# Tuning a minibinder against a GNAT family acetyltransferase

The target is a GNAT family acetyltransferase from Adhaeribacter, possibly just one domain of it: MEINIKKLTVQDSAAVAELTTQLGYQTTGTTTAELISEILDSANHLALVAETGNQVVGWVHAFYAVRLESGRFVEIGGLVVDEKYRGKGIGKILIEAVKQWSRQRQITHLKVRCSTKRLASHQFYLKASFTETKEQKIFGLEL

The starting design is a 65-residue minibinder: SRRERILQIVKAAFGDETGRTWFDLIQDAIGGEPNAPETLSKMEKFVFNLDKIFMPEAEARRLMQ

A model of the two together, with the target as the first chain:
Amino acid sequence: MEINIKKLTVQDSAAVAELTTQLGYQTTGTTTAELISEILDSANHLALVAETGNQVVGWVHAFYAVRLESGRFVEIGGLVVDEKYRGKGIGKILIEAVKQWSRQRQITHLKVRCSTKRLASHQFYLKASFTETKEQKIFGLEL
Amino acid sequence: SRRERILQIVKAAFGDETGRTWFDLIQDAIGGEPNAPETLSKMEKFVFNLDKIFMPEAEARRLMQ
Repeated sequence: MEINIKKLTVQDSAAVAELTTQLGYQTTGTTTAELISEILDSANHLALVAETGNQVVGWVHAFYAVRLESGRFVEIGGLVVDEKYRGKGIGKILIEAVKQWSRQRQITHLKVRCSTKRLASHQFYLKASFTETKEQKIFGLEL
Repeated sequence: SRRERILQIVKAAFGDETGRTWFDLIQDAIGGEPNAPETLSKMEKFVFNLDKIFMPEAEARRLMQ
């Protein structure tokens, strides 16, 4: 299989949006393009695509974060691999790229947050040497 | 060999341990016969694209060689 990773661009927005819907999120190519553009304007974000034969088959978004109580870390905001291409090492490649980006920034702590119901994702991250640390409730307020 | 040269390129770019990790991940994802010209060309293309993502450090190391 030919595989490559590249920096995400706004031209990838339709493919990224379609892959994102495989996780059950409702989004559009237009909304995705706006978010990509904002991400690309920041040195504190990393966004990559995985491609085979010029087809986008996965993406990762990670960002530098700092919290007063826990310090500096990189958080994986999202990681998607096309269901037809799972189990082929693409997710591991995307994780290794996040690790490399983190090392270049001298950040040694990586975090990811997953719904408690996404059991396959839990196993993927455990196999990638992440350990479960905690569960949290998320409270939202619309303004 | 061409395969060994690819391994040394990724080690030069990312260090011995990280470079081995990249090499193994790339080979596993691409698959095929390890020394086949097609396999090696795909690995080289991947390494080229990988360097473009992290280029400031990797490019500086190459220019010093």

The site has two halves. One is the target's N-terminal stretch, M1 to K7, most of it a strand, together with L48 on another strand. The other is a target helix running through K92, I93, E96, A97, Q100, W101, R103 and Q104. The binder lays its helix 2 mainly against that helix and its helix 3 mainly along the N-terminal stretch.

All structures and binding effects here are computed predictions, so none should be taken as an experimental result. Each step makes a pair of swaps in the baseline, meaning the best design so far, and is judged against it.

## Helix 3 and its neighbours

What is the expected binding outcome of L50M/F54S? Binding is predicted to diminish greatly. In the baseline, binder L50 rests on target I5, while binder F54 spreads its ring over A97, Q100, W101 and Q104 of the target helix. The variant has no reliable bound structure, so there are no new contacts to inspect. A small, polar serine is unlikely to cover what the ring covers, though the methionine may share the blame. We keep the starting design.

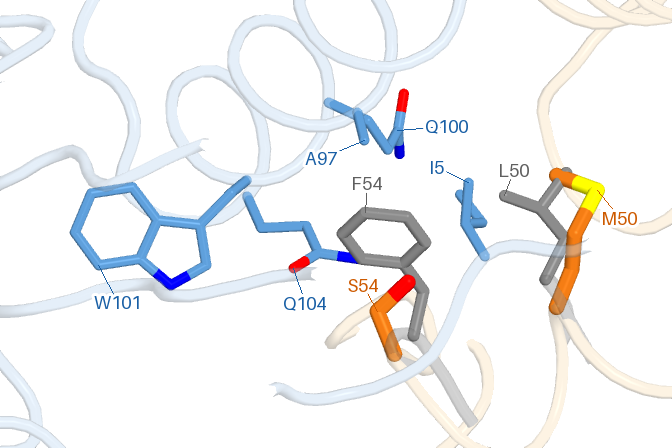
F54S and L50M beside target I5, A97, Q100, W101 and Q104, with old side chains in gray, new ones in orange and target residues in blue. Each close-up shows one of several predicted models, with close polar atoms joined by dashes; the description keeps to bonds found in a majority of the models.

Which way does L25M/K45Y shift affinity? Downward, according to the prediction. On binder helix 2, M25 meets target K92 and E96 just as the leucine does, although binder T21 slips off E96. On helix 3, Y45 still lies against target N4 but cannot form the lysine's salt bridge to target E2. The lost charge pair is a plausible cause, and both swaps are dropped.

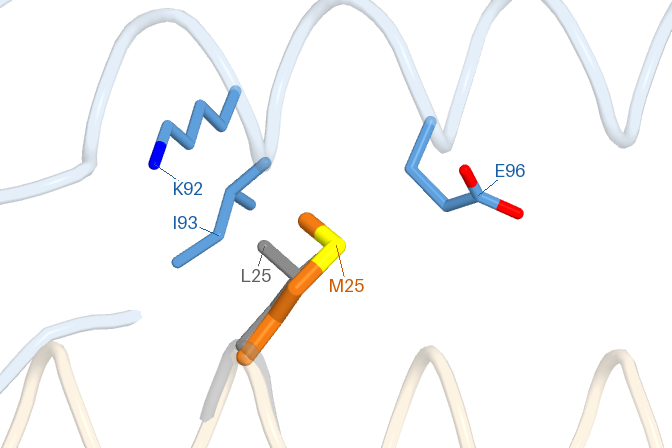
L25M next to target K92, I93 and E96.

Suppose we introduce L50Y/I53L: what happens to binding? It is predicted to fall sharply. Binder L53 keeps the isoleucine's partners, target I5, K6 and L48, but Y50 leaves I5 for target A97. Binder W22 and K42 pick up target I93 and M1, respectively. Meanwhile, the backbone hydrogen bond between binder F46 and target N4 disappears, as does the packing of binder N49 on N4 and of T21 on target E96. The bulky tyrosine may be unseating helix 3 from the strand. The baseline stands.

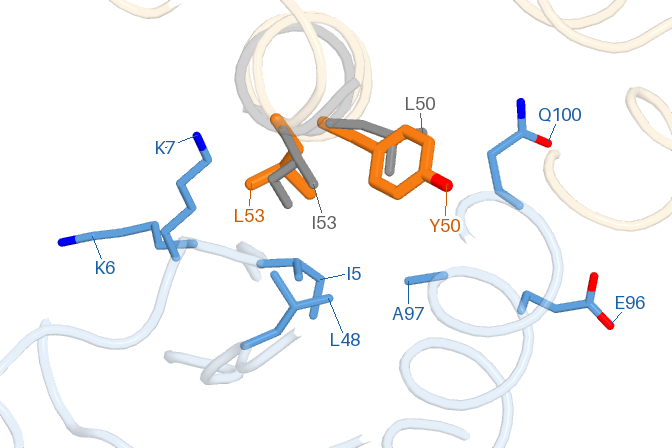
I53L and L50Y among target I5, K6, K7, L48, E96, A97 and Q100.

Does F46H/E57D hurt binding? Yes, it is predicted to hurt badly, and no convincing complex emerges. Binder F46 normally bridges the two halves of the site, touching target I3, N4, I5 and I93, whereas E57 on helix 4 only grazes target Q104. Histidine is the likelier culprit, since its polar ring is a poor match for a patch lined with isoleucines. Neither swap stays.

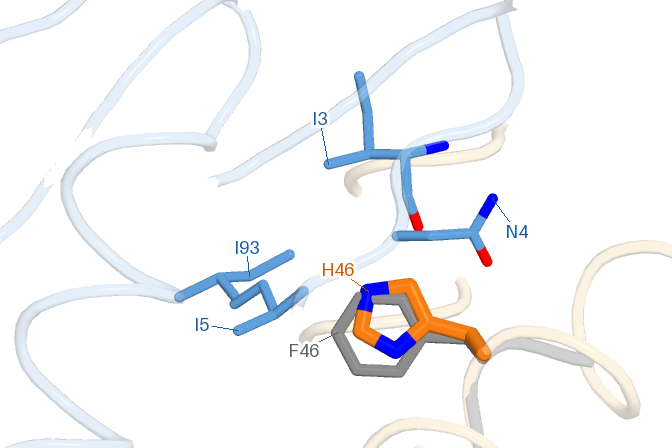
F46H with target I3, N4, I5 and I93.

Would N49D/E57M weaken the binder's hold on the target? Yes, it is predicted to. Binder N49 packs against target N4 and hydrogen-bonds to it, but D49 only brushes N4 and I5, and M57 finds no lasting partner. The salt bridge from binder K45 to target E2 also goes, along with the backbone bond between binder F46 and target N4. Aspartate lacks the amide NH₂ that lets asparagine donate hydrogen bonds, which may unsettle this polar cluster. We leave the baseline alone.

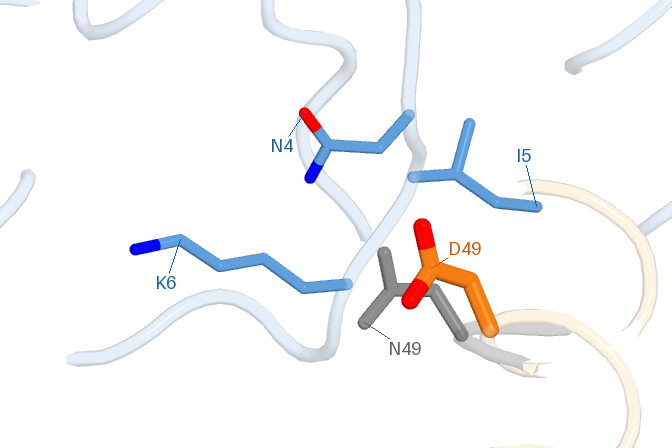
N49D alongside target N4, I5 and K6.

## The rim and the binder's own framework

Is A29V/I53V an improvement or a regression? Neither: its predicted binding is on par. At the end of binder helix 2, A29 only skims the target, while V29 settles against target I3, G89 and I93. Binder V53 keeps target I5, K6 and L48 despite being a carbon shorter. Binder L25 gains target I93, and T21 loses target E96. Both positions seem to accept a small branched side chain, but a tie does not replace the baseline.

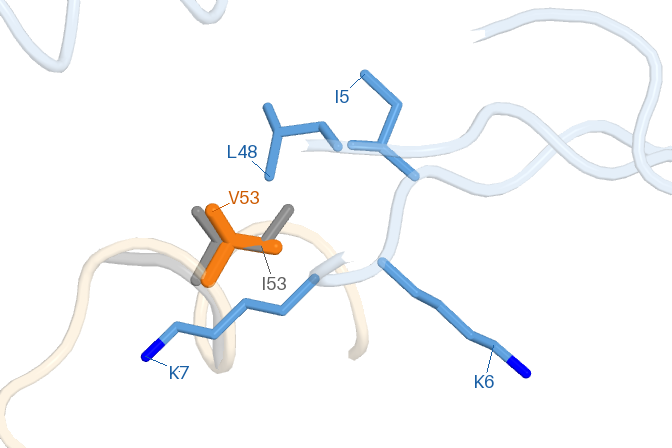
I53V beside target I5, K6, K7 and L48.

What should we expect from V10L/A36S? Binding is predicted to improve. Position 10 is in binder helix 1 and position 36 is in a loop, and neither holds a steady contact with the target before or after. The contacts therefore don't explain the gain. Leucine might fill out the binder's core, or serine might steady the loop, but both are guesses. The two swaps join the baseline.

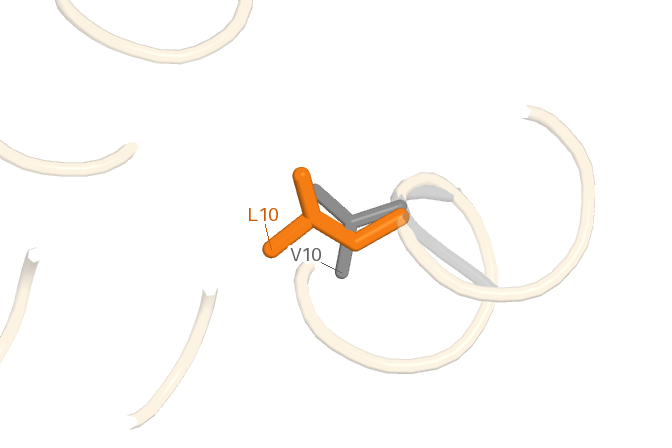
V10L, with no target residue near enough to be drawn.

In which direction does I30T/N49D move affinity? It is expected to drop. Binder T30 preserves the hydrogen bond to target M1, which runs backbone to backbone and needs no particular side chain. This time D49 keeps both its packing and its hydrogen bond with target N4, yet the backbone bond between binder F46 and N4 vanishes again. That shared loss casts suspicion on N49D, although it has a partner swap on both occasions. This pair is set aside.

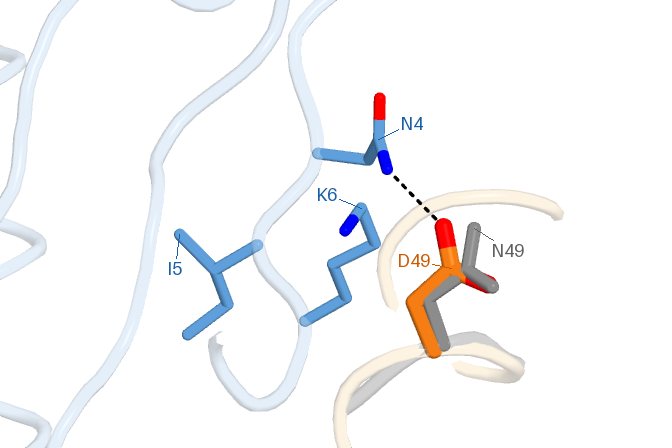
N49D near target N4, I5 and K6.

What happens to binding if we make A29V/E57D? It is predicted to stay put. Binder V29 again turns a glancing touch into packing on target I3, G89 and I93, and its neighbour I30 now reaches target I3. Position 57 stays clear of the target with either acid. Extra contact at this rim apparently buys little, and the baseline is unchanged. Seeing E57D tolerated here also strengthens the case against F46H in the earlier pair.

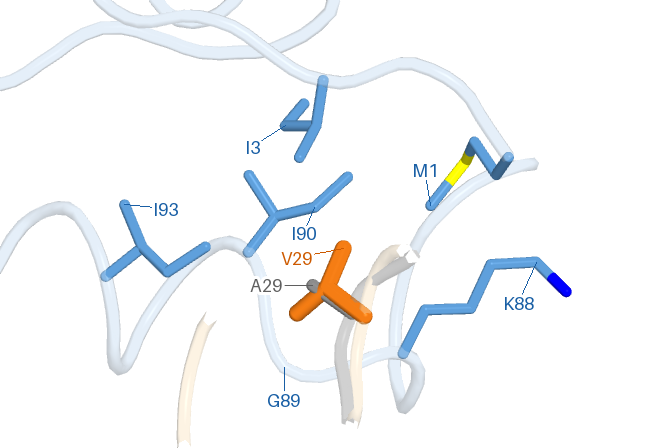
A29V amid target M1, I3, K88, G89, I90 and I93.

Does T18N/K42N cost the binder anything? No, predicted binding is essentially unchanged. On binder helix 2, T18 lightly touches target E96, Q100 and R103, and N18 retains only the touch on R103. On helix 3, N42 leans on target E2 as the lysine does. That lysine has no salt bridge to lose, which may be why its charge seems dispensable. We carry neither swap forward.

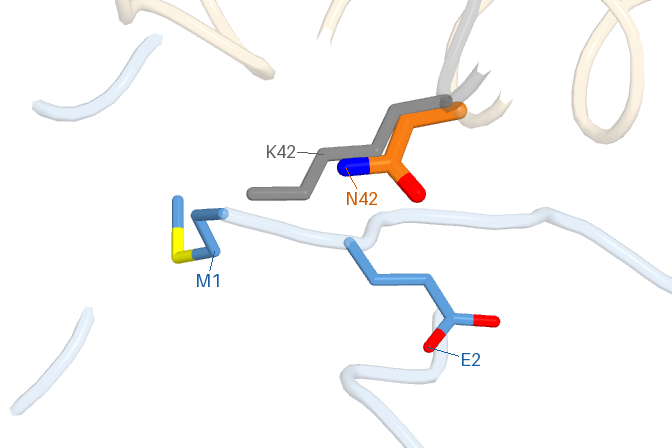
K42N by target M1 and E2.

Would K42F/D51L loosen the binder's grip? No, it is expected to help. Binder F42 keeps target E2 and extends to M1, whose greasy side chain is a natural partner for a phenyl ring. Binder N49 loses its packing on target N4 but keeps the hydrogen bond. Position 51 has no steady target contact as either residue, so any benefit from leucine is presumably indirect, perhaps because it favors a helix more than aspartate does. The credit cannot be divided, and both swaps enter the baseline.

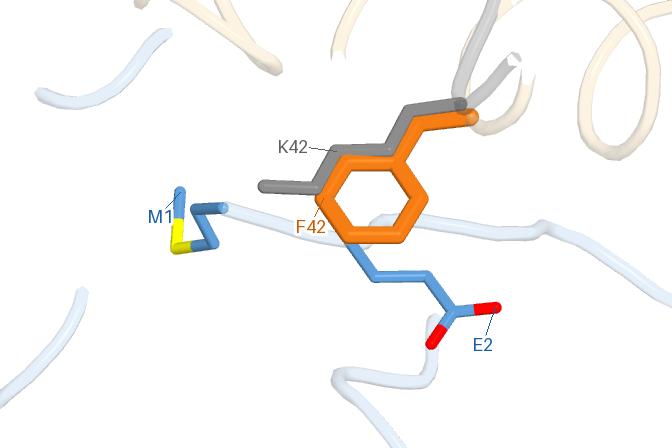
K42F against target M1 and E2.

## The aromatic side chains and their surroundings

Is W22F/F54Q a gain or a loss relative to this baseline? A predicted loss. On binder helix 2, F22 keeps the tryptophan's partners, target E96 and A97, and adds Q100. Binder Q54, however, holds only target Q104, giving up A97, Q100, W101 and the backbone hydrogen bond that F54 makes with Q104 in this baseline. Binder T18 gains a hydrogen bond to target R103 and L25 reaches target I93, evidently without making up the difference. As with serine, a polar residue at 54 seems a poor substitute for the ring. The baseline holds.

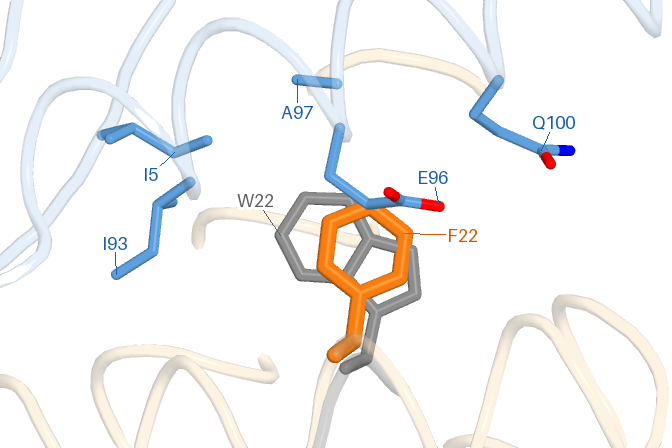
W22F with target I5, I93, E96, A97 and Q100.

What is the likely outcome of F46Y/L50R? Binding is predicted to be far weaker. Both binder positions normally touch target I5, and F46 also covers target I3, N4 and I93. With the swaps, no dependable binding pose appears. A hydroxyl and a positive charge are both costly to bury against isoleucines, so either could be responsible. Both are discarded.

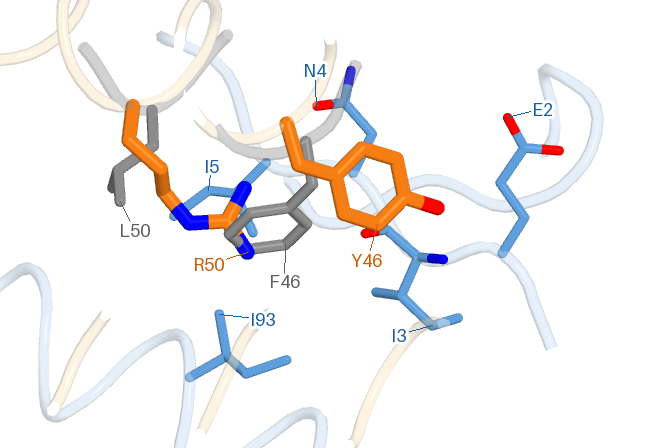
F46Y and L50R near target E2, I3, N4, I5 and I93.

Does F42N/K45R push affinity up or down? Neither, as the computed affinity is about the same. Binder N42 lets go of target M1 but stays on E2, while R45 preserves the salt bridge to E2. Arginine thus looks like a workable stand-in for lysine. The result also cautions against crediting the earlier gain to the phenyl ring at 42, unless arginine is offsetting its removal. The baseline keeps F42 and K45.

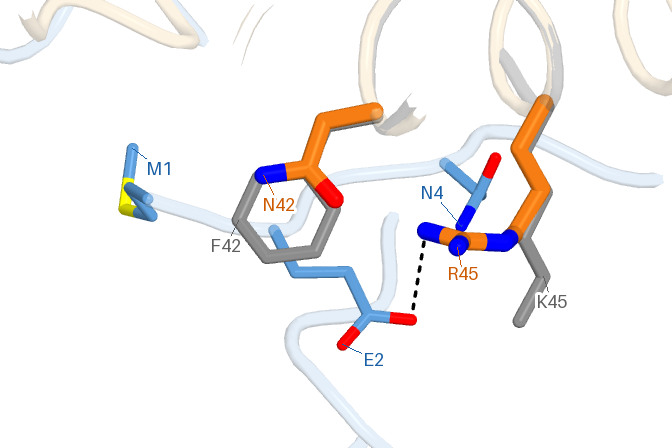
F42N and K45R beside target M1, E2 and N4.

If we introduce A29W/F46Y, what becomes of binding? It is predicted to decrease steeply. Binder W29 replaces the alanine's light touch with broad packing on target M1, I3, G89, I90 and I93. Yet Y46 keeps only target I3 and N4, losing I5, I93 and its backbone hydrogen bond. Binder I30 and F42 both lose their links to target M1, and N49 comes off target K6. The tryptophan may crowd a space that accepts valine, and the tyrosine's hydroxyl may again be unwelcome. We keep neither.

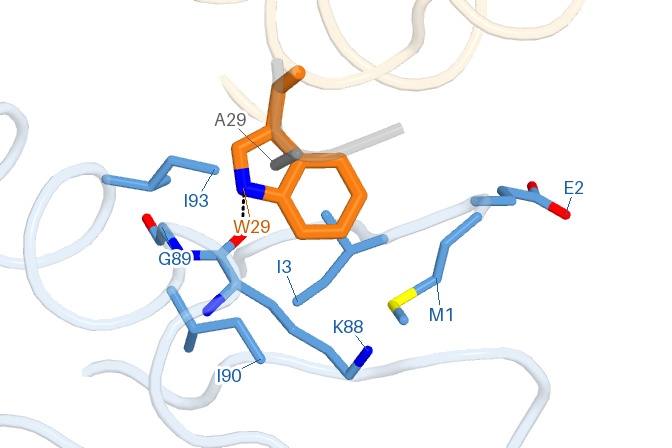
A29W among target M1, E2, I3, K88, G89, I90 and I93.

Is W22M/F42I harmful to binding? Yes, it is predicted to be. Binder M22 stays on target E96 but trades A97 for Q100, and I42 touches target E2 without reaching M1. Binder F54 loses its backbone bond to target Q104, while T18 again bonds to target R103. Since the previous swap at 42 also gives up M1 with no net cost, the missing tryptophan is the stronger suspect. Its broad, rigid ring may help seat the binder on the target helix. The baseline stays.

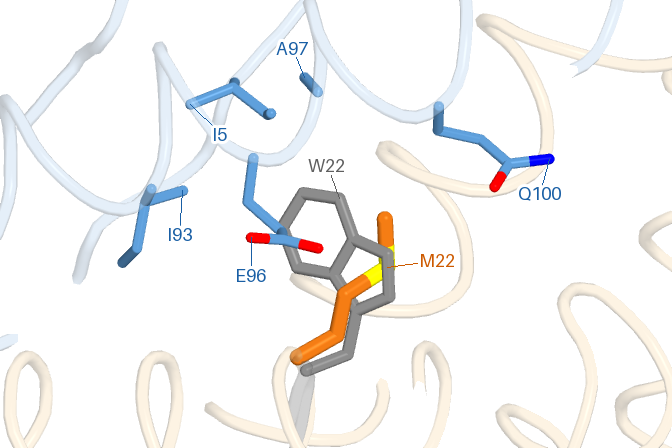
W22M next to target I5, I93, E96, A97 and Q100.

Would L25I/F46M hurt how the binder sticks? No, it is expected to have no real effect. Binder I25 keeps target K92 and E96 and adds I93. Binder M46 loses target I3 but retains N4, I5, I93 and the backbone hydrogen bond. Nearby, binder A29 and K45 gain target G89 and N4, respectively, and T21 leaves target E96. Set beside histidine and tyrosine, methionine suggests that position 46 needs a nonpolar side chain more than it needs a ring. With no gain, the pair is not adopted.

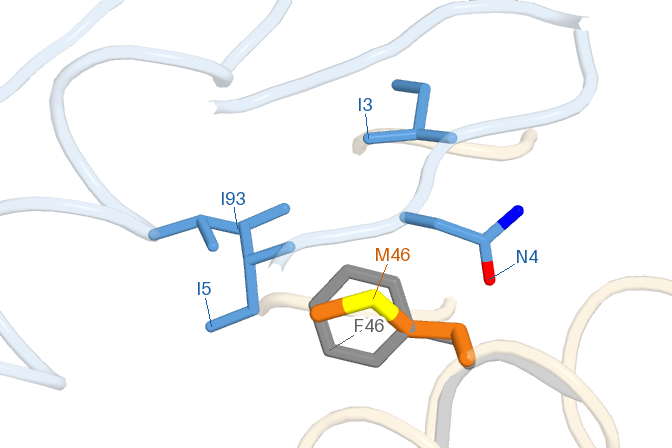
F46M against target I3, N4, I5 and I93.

Is W22A/I53A an improvement or a regression? A large predicted regression. Binder A22 loses target E96 and A97 and makes no steady contact in their place. Binder A53 gives up target I5 and K6, merely grazing K7 and L48. Binder F54 also loses both its packing and its backbone bond with target Q104, and the hydrogen bond from T18 to target R103 returns without rescuing the design. Shrinking both side chains probably leaves gaps on both halves of the site. The swaps are rejected.

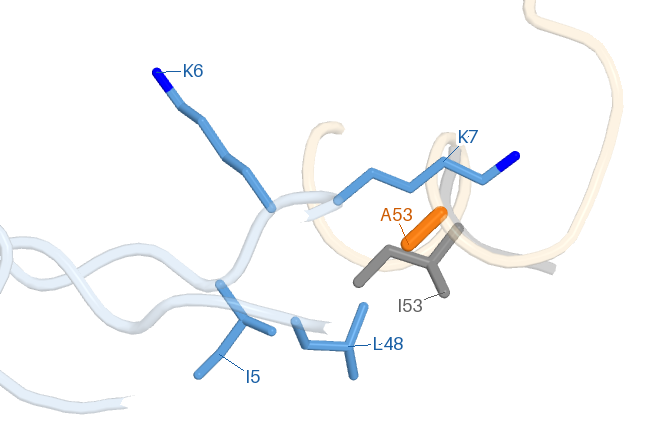
I53A by target I5, K6, K7 and L48.

## The whole interface

The best design carries V10L/A36S/K42F/D51L. It is predicted to bind far better than the start, with a confidently modelled interface, even though only position 42 among those swaps steadily touches the target.

Its sequence is: SRRERILQILKAAFGDETGRTWFDLIQDAIGGEPNSPETLSFMEKFVFNLLKIFMPEAEARRLMQ

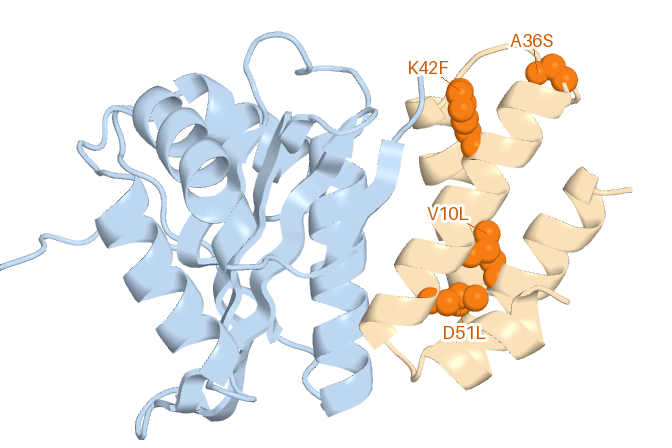
The final complex, with the target in pale blue, the binder in pale orange and side chains that differ from the start as orange spheres.

Because the swaps come in pairs, lessons about single positions are inferences. The predictions favor a nonpolar core on binder helix 3. Position 46 suits phenylalanine or methionine against target I5 and I93, and position 53 suits isoleucine or valine against target I5, K6 and L48. Leucine is the safest choice at 50, as every variant that replaces it fares much worse. On the target helix, the favored cover comes from binder F54 over A97, Q100, W101 and Q104, W22 over E96 and A97, and leucine or isoleucine at 25 beside K92 and E96.

Along the target's N-terminal stretch, the predictions favor lysine or arginine at binder position 45 to pair with E2, asparagine at 49 to bond with N4, and intact backbone hydrogen bonds to M1 and N4. Binder positions 18, 42 and 57 look more forgiving, and changes away from the interface are worth exploring.

The predictions argue against polar or charged groups at binder positions 46, 50 and 54, aspartate at 49, a smaller residue at 22, alanine at 53 and possibly a bulky ring at 29. Added contacts at the rim do not appear to repay a disturbed core.